Sequence changes in a minibinder against a Mizuhopecten yessoensis cupin type-2 domain-containing protein

Target sequence (possibly a single domain of the protein): MSISRELKVEKWDEEVDGRLCEQSMERKLKLKGYSFTRYEFPPGMVFPDHSHNWTKKDSIVTGRFQFCMYGQTVTLEPGDMIDVPKKEVHNAAVKGSTPVVFYDATRT

Starting minibinder, 80 residues: MLSRRERRRLLRELRRAAREAVRAERRSGGSSEALAAFIAMAQRALDEAFPPHSLAYLDASGTPVLVVEGVRHPLPARRR

Structure prediction before any mutation:
Amino acid sequence: MSISRELKVEKWDEEVDGRLCEQSMERKLKLKGYSFTRYEFPPGMVFPDHSHNWTKKDSIVTGRFQFCMYGQTVTLEPGDMIDVPKKEVHNAAVKGSTPVVFYDATRT
Amino acid sequence: MLSRRERRRLLRELRRAAREAVRAERRSGGSSEALAAFIAMAQRALDEAFPPHSLAYLDASGTPVLVVEGVRHPLPARRR
């Protein structure tokens, strides 16, 4: 079966997840069973096309993070999460003038 | 698991490849294809050699950067 893939952005829900901040993002990721690394990406940073050997969950707490996969583009906003399956080619960039606080999460 | 020596060797090889990519970009009048190819190759090498969460990217100046186990390894930048 040939399936057209759609980017699925998970939105932050403060009634469920609490007030958005680094602590609550880390708590949500831990509760979902993820290990993660925090990064701070300054404006102008670019990730050209690449892929990873692991499925990842990408999420941000600040800034705007453009993400492109499957020929589709979304701009993540604070609290947004997106799953990146292993081997899938994607690219990304920090947009705007606000640094992005980024969580790179994996679950085995 | 890479030994300390193997980890250093990989980083040296990646630094060399970054220099070649920067030189190739300069020879091509600023085309970024060589740097993008380097980043893709570097990310694959990091994925094979280290646990998840290692990154390769271009910063705002176009300088390739690796982050390995939380440590930034700036690579050679474009000269002038």

The site on this cupin protein comprised strand residues S35 to Y39, F41, K56, F102 and D104 to T106, together with a loop running from P42 to W54. It presented a mixture of aromatic, aliphatic and polar side chains. All structures were computed, and every statement about binding is a prediction from a modeled interface, not a measurement. The starting design could not be placed reliably on the target. Each step was made on, and compared with, the best design up to that point, termed the parent sequence.

(1) When A56->L + A60->V was made in the binder, predicted binding to the target went down. Both changes added hydrophobic bulk, at position 56 in the first strand and position 60 in the following loop. Neither parent nor variant had a dependable pose, so the loss could not be traced to a contact or to either change alone.

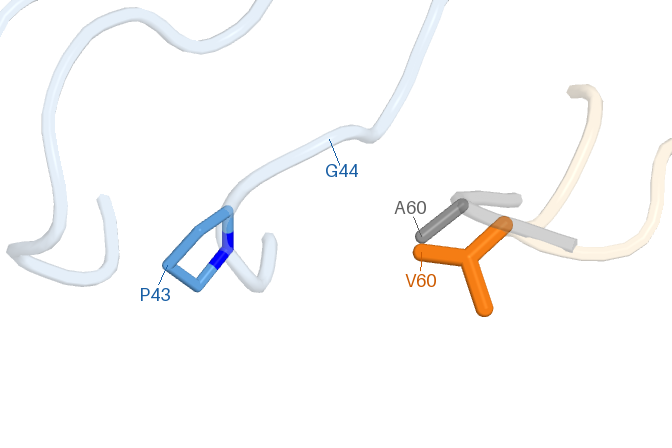
Binder change A60->V near target P43 and G44, with the old side chain in gray, the new one in orange and target residues in blue. These views use one predicted model apiece and draw its polar contacts as dashes; the discussion ignores those that don't recur across predictions.

(2) Once E48->T was made, the binder was predicted to grip the target about as tightly as the parent sequence did. The change removed a negative charge from the second helix and introduced a beta-branched side chain. Placement on the target remained uncertain, and the change was not kept.

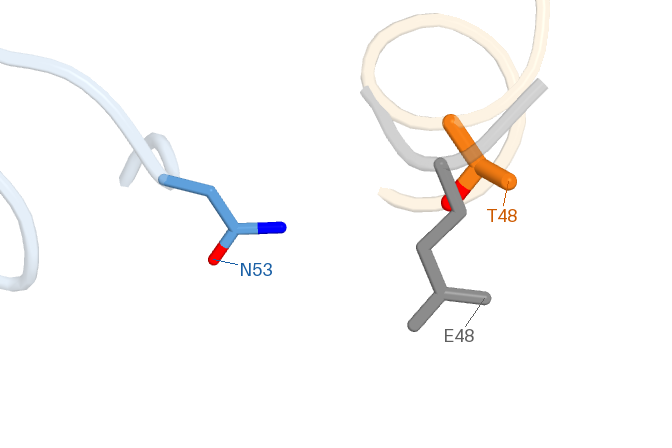
Binder change E48->T, shown with target N53.

(3) The modeled complex between the target and the Y57->D variant was less tight than that of the parent sequence. An aromatic ring in the binder's first strand gave way to a short carboxylate. Aspartate offers little packing surface and generally suits strands poorly, but without a reliable pose this explanation remained an inference.

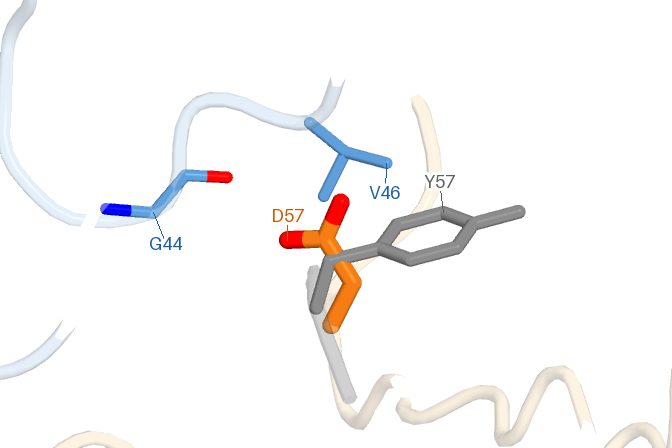
Binder change Y57->D with target G44 and V46, the old binder superimposed on the new pose.

(4) Following L58->I, the target was expected to be bound about as well as by the parent sequence. The exchange preserved size and hydrophobicity in the first strand and moved only the branch point. It did not settle the binder's orientation, and leucine was retained.

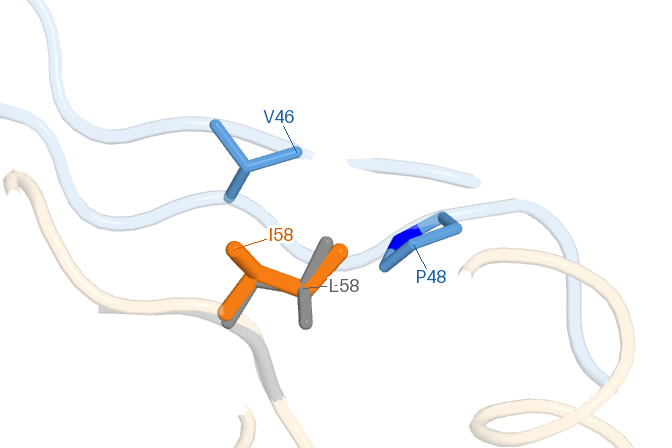
Binder change L58->I beside target V46 and P48.

(5) With P52->A in the binder, computed binding went down. Proline restricts the backbone, so alanine may have loosened the loop between the second helix and the first strand. No trustworthy contacts were available to test that reading.

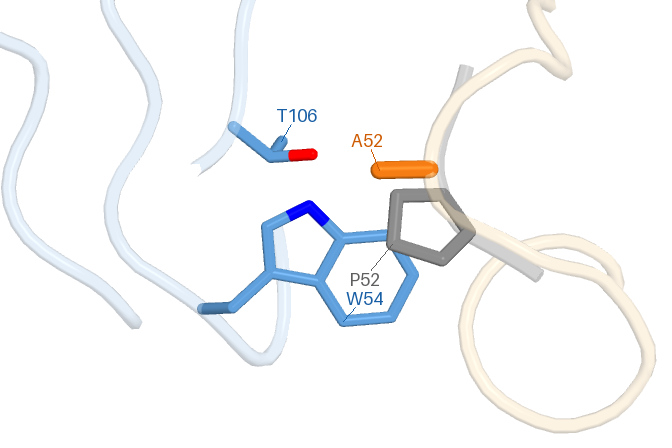
Binder change P52->A, shown with target W54 and T106.

(6) Once D47->Q + L58->Y was made, the binder was predicted to hold the target more loosely than the parent sequence did. The second helix lost a carboxylate, and the first strand gained a bulky aromatic ring. The pose stayed unresolved, and the two effects could not be separated.

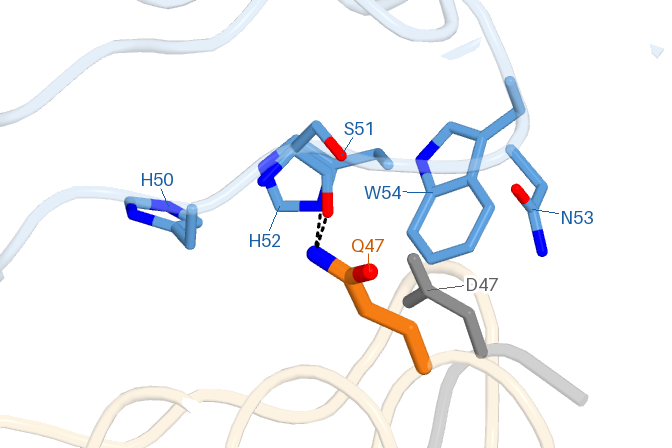
Binder change D47->Q alongside target residues H50 to W54.

(7) The complex between the target and the D47->L variant was predicted to be weaker than that of the parent sequence. Here the helix position was changed alone, to a nonpolar residue of similar shape. The result suggested that aspartate's polar end was useful, although neither design was placed firmly enough to identify a partner.

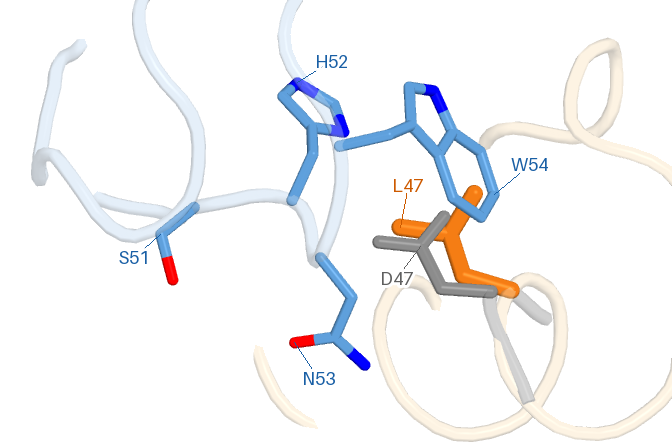
Binder change D47->L alongside target residues S51 to W54.

(8) Following L55->N + V67->H, the target was expected to be bound less well than by the parent sequence. Hydrophobic residues in the binder's first and second strands both became more polar. Loss of nonpolar surface was a plausible cause, but the orientation was again uncertain, and the starting design remained the parent.

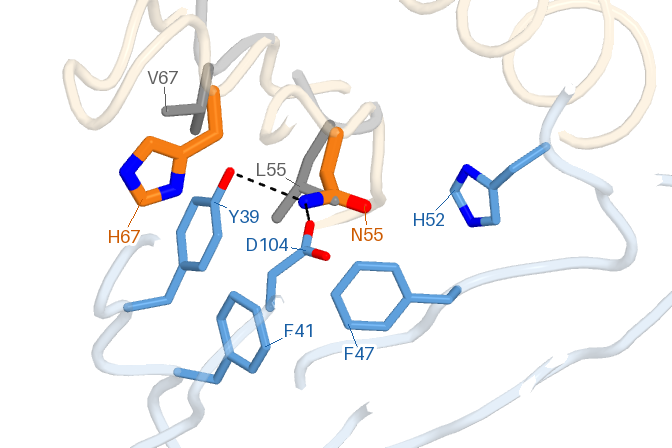
Binder changes L55->N + V67->H with target Y39, F41, F47, H52 and D104.

(9) When V67->L was made, predicted binding went up sharply. The binder now adopted a well-defined pose, in which L67 of its second strand rested against target Y39. Leucine reaches farther than valine while remaining nonpolar, which probably let it meet the tyrosine ring. This variant became the parent sequence.

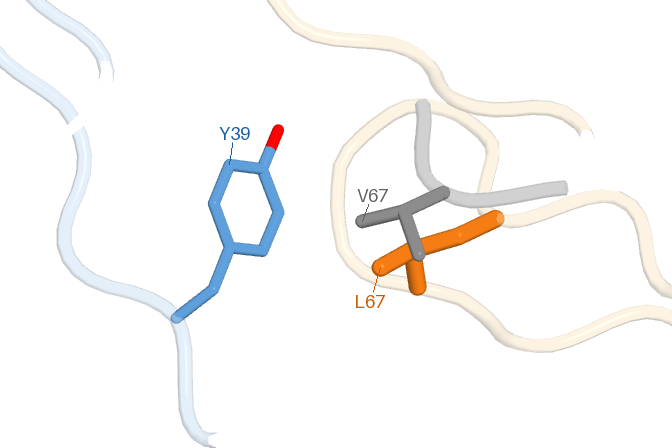
Binder change V67->L, shown with target Y39.

(10) Once Q43->R was made, the binder's modeled grip was looser than that of the parent sequence. From the second helix, arginine lay against target H50 and H52 as glutamine had. Elsewhere, however, binder H53 lost its packing against target T37 and the hydrogen bond from its own backbone to target Y39. The longer, charged side chain may have shifted the binder at the expense of those contacts.

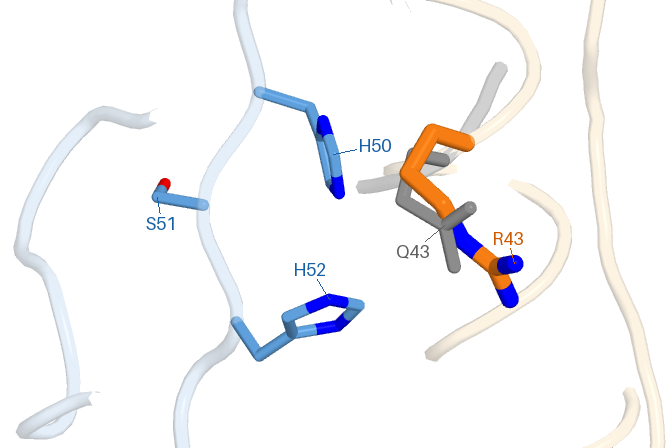
Binder change Q43->R beside target H50, S51 and H52.

(11) The computed complex between the target and the L66->V + V68->I variant was tighter than that of the parent sequence. These second-strand residues flanked binder L67, and neither touched the target consistently before or after. Binder H53 nevertheless gained a hydrogen bond to target D104, perhaps through altered packing within the binder. Both changes were carried forward, with their separate contributions unknown.

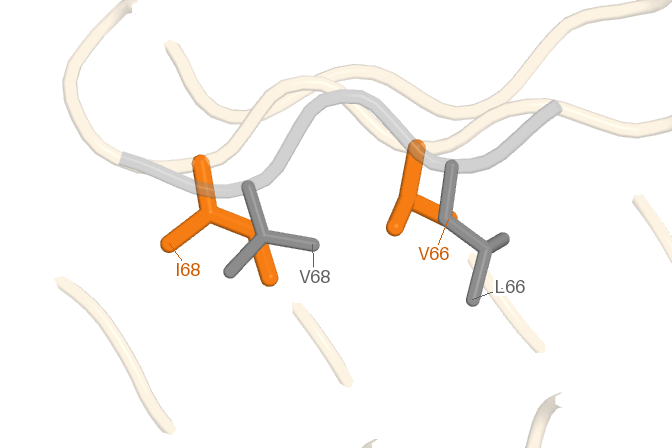
Binder changes L66->V + V68->I, with no target residue near enough to be drawn.

(12) Following A36->E + L55->H, the target was predicted to be bound far worse than by the parent sequence. Binder A36, in the second helix, had contacted target P48, while binder L55 had nestled among target Y39, F41 and F47. The variant could no longer be placed reliably. Charged or polar groups probably suited these largely nonpolar surfaces poorly, though either change could have dominated.

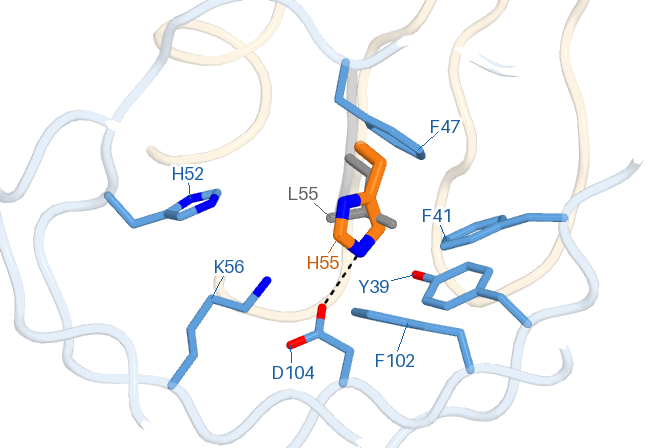
Binder change L55->H with surrounding target residues, including Y39, F41 and F47.

(13) With A60->E in the binder, predicted binding went down. Both the old and the new loop residue lay against target G44, so the contacts did not explain the loss. Glycine presents only backbone, and a large, charged neighbor may have been harder to accommodate there than a methyl group.

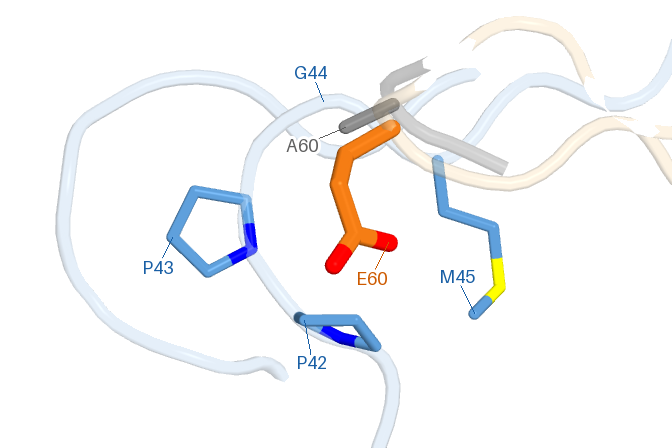
Binder change A60->E alongside target residues P42 to M45.

(14) Once E48->H + A60->Y was made, the binder was expected to grip the target far more loosely than the parent sequence did. Binder E48 had only grazed target N53, and histidine made no lasting contact; tyrosine, like alanine, met target G44. Binder D47 gave up its packing against target N53 and its hydrogen bond to that residue's backbone, bonding to target H52 instead. The bond from binder H53 to target D104 also disappeared. This disturbance of polar contacts may have caused the loss, but could not be assigned to one change.

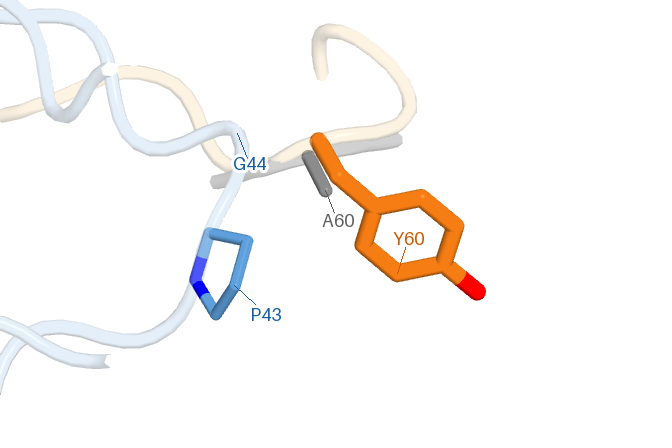
Binder change A60->Y near target P43 and G44.

(15) The modeled complex between the target and the E69->D + P76->V variant was tighter than that of the parent sequence. Neither loop position engaged the target steadily in either design. Binder P51 gained packing against target W54, while binder H53 lost both its hydrogen bond and its packing with target D104. An indirect adjustment of the pose seemed likely, although this trade of contacts did not clearly explain the gain. The pair was carried forward.

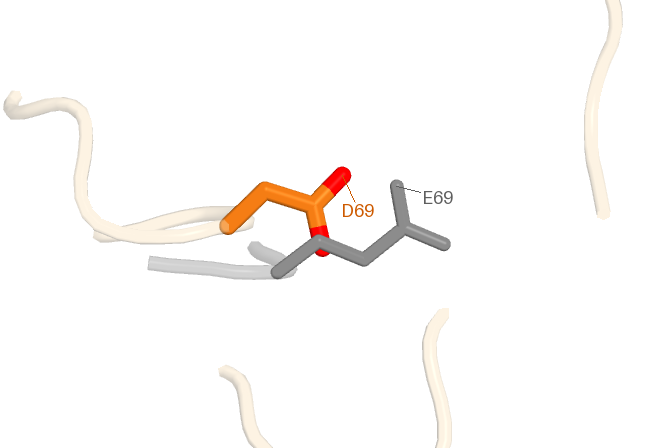
Binder change E69->D, with no target residue within drawing range.

(16) Following S31->D + L67->H, the target was predicted to be bound less well than by the parent sequence. Binder loop position 31 had no persistent target contact with either residue, and histidine at 67 still met target Y39. The more polar imidazole may have matched that ring less well than leucine, but an effect of S31->D could not be excluded.

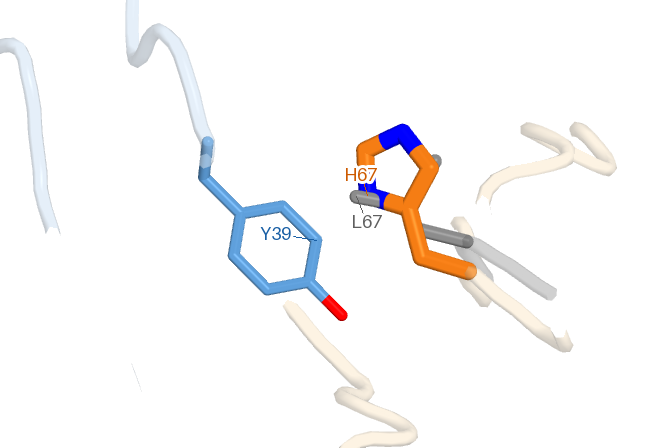
Binder change L67->H, shown with target Y39.

(17) When V65->G was made, computed binding rose by a large margin. Neither residue at this second-strand position was in regular contact with the target. Even so, the backbone of binder P52 gained a hydrogen bond to target W54, and binder H53 recovered its hydrogen bond and packing with target D104. Glycine often destabilizes strands, but here reduced bulk or added flexibility may have let the binder seat more closely. The variant became the parent sequence.

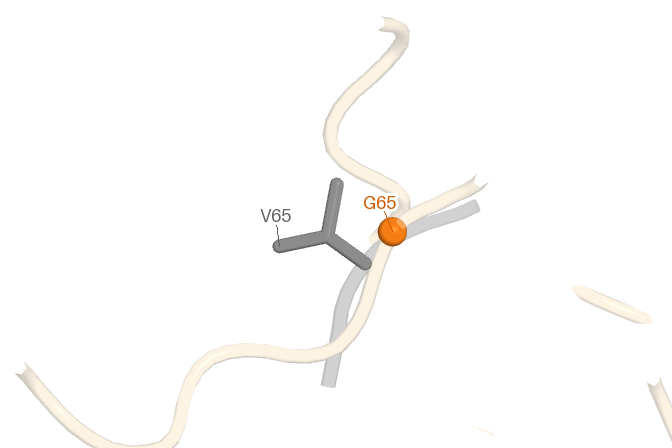
Binder change V65->G, with no target residue close enough to show.

(18) Once M41->E + P51->G was made, the binder's predicted grip was about as tight as that of the parent sequence. Binder position 41, in the second helix, remained without a stable target contact. Glycine only brushed target W54, against which proline had packed. Binder P52 gained contact with target T106 but lost its backbone hydrogen bond to target W54, and binder H53 ceased to pack against target D104. Gains and losses may have offset each other, and the pair was not kept.

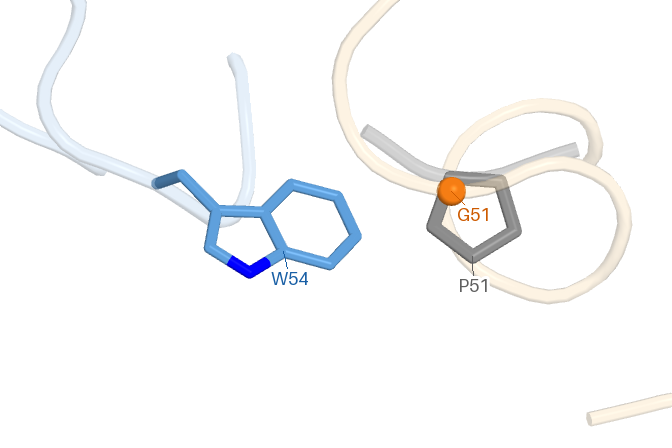
Binder change P51->G beside target W54.

(19) The complex between the target and the D47->W variant was predicted to be less tight than that of the parent sequence. Binder D47 had formed a hydrogen bond to the backbone of target N53 and packed against target N53 and W54. Tryptophan lay against target H52 and W54 without that bond, and the backbone bond from binder P52 to target W54 was also lost. As with leucine in step 7, nonpolar surface apparently could not replace a short hydrogen-bond acceptor.

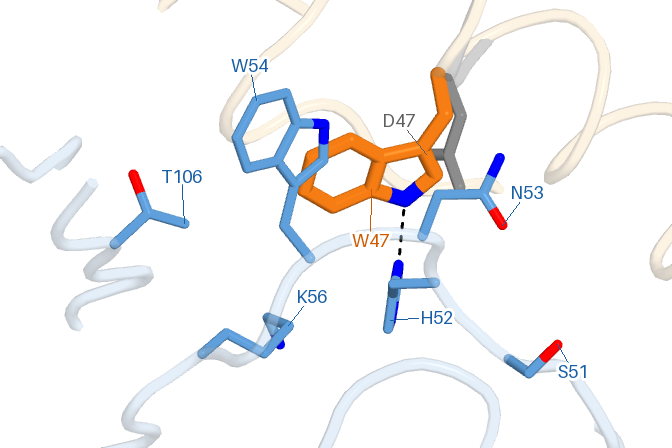
Binder change D47->W with target residues S51 to W54, K56 and T106.

The best design overall was that of step 17, which carried V65->G + L66->V + V67->L + V68->I + E69->D + P76->V. It had a confidently modeled interface and was predicted to bind far better than the starting design.

Final sequence: MLSRRERRRLLRELRRAAREAVRAERRSGGSSEALAAFIAMAQRALDEAFPPHSLAYLDASGTPGVLIDGVRHPLVARRR

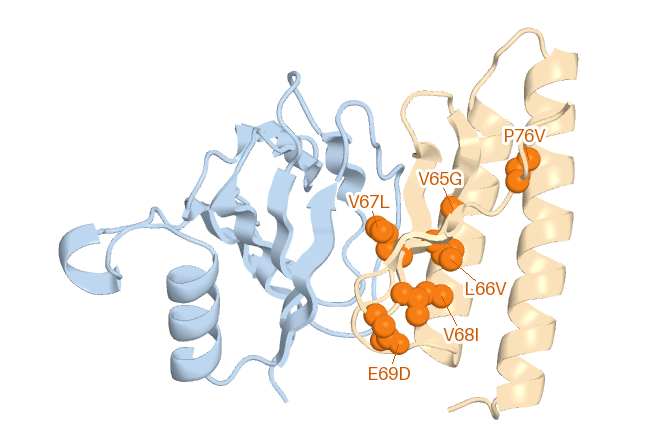
The whole final complex, with the target in pale blue, the binder in pale orange and side chains that differ from the start as orange spheres.

Taken together, the predictions favored a binder that covered target Y39, F41 and F47 with nonpolar side chains. In the final model, binder L55 and L67 both packed against these rings, and the L67 backbone was hydrogen-bonded to target Y39. Binder Y57 extended the patch over target M45 and F47, while binder L58 formed a backbone-to-backbone hydrogen bond with target V46 and shared target P48 with binder I39. At the edge, binder R72 met target P42, and a small residue, alanine, was preferred at binder position 60 opposite target G44.

The rest of the site favored well-placed polar groups and a proline-containing loop. Binder Q43 lay against target H50 and H52, binder D47 bonded to the backbone of target N53, and binder P51 and P52 rested on target W54. Binder H53 packed across the target's strands and formed hydrogen bonds with target S35, Y39 and D104. Positions with no steady target contact also mattered, most clearly glycine at binder position 65. The predictions argued against arginine at binder position 43, hydrophobic replacements at 47, alanine at 52, aspartate at 57 and larger side chains at 60. On the evidence of paired changes only, they also disfavored polar residues at binder positions 55 and 67, where leucine faced the target's aromatic patch.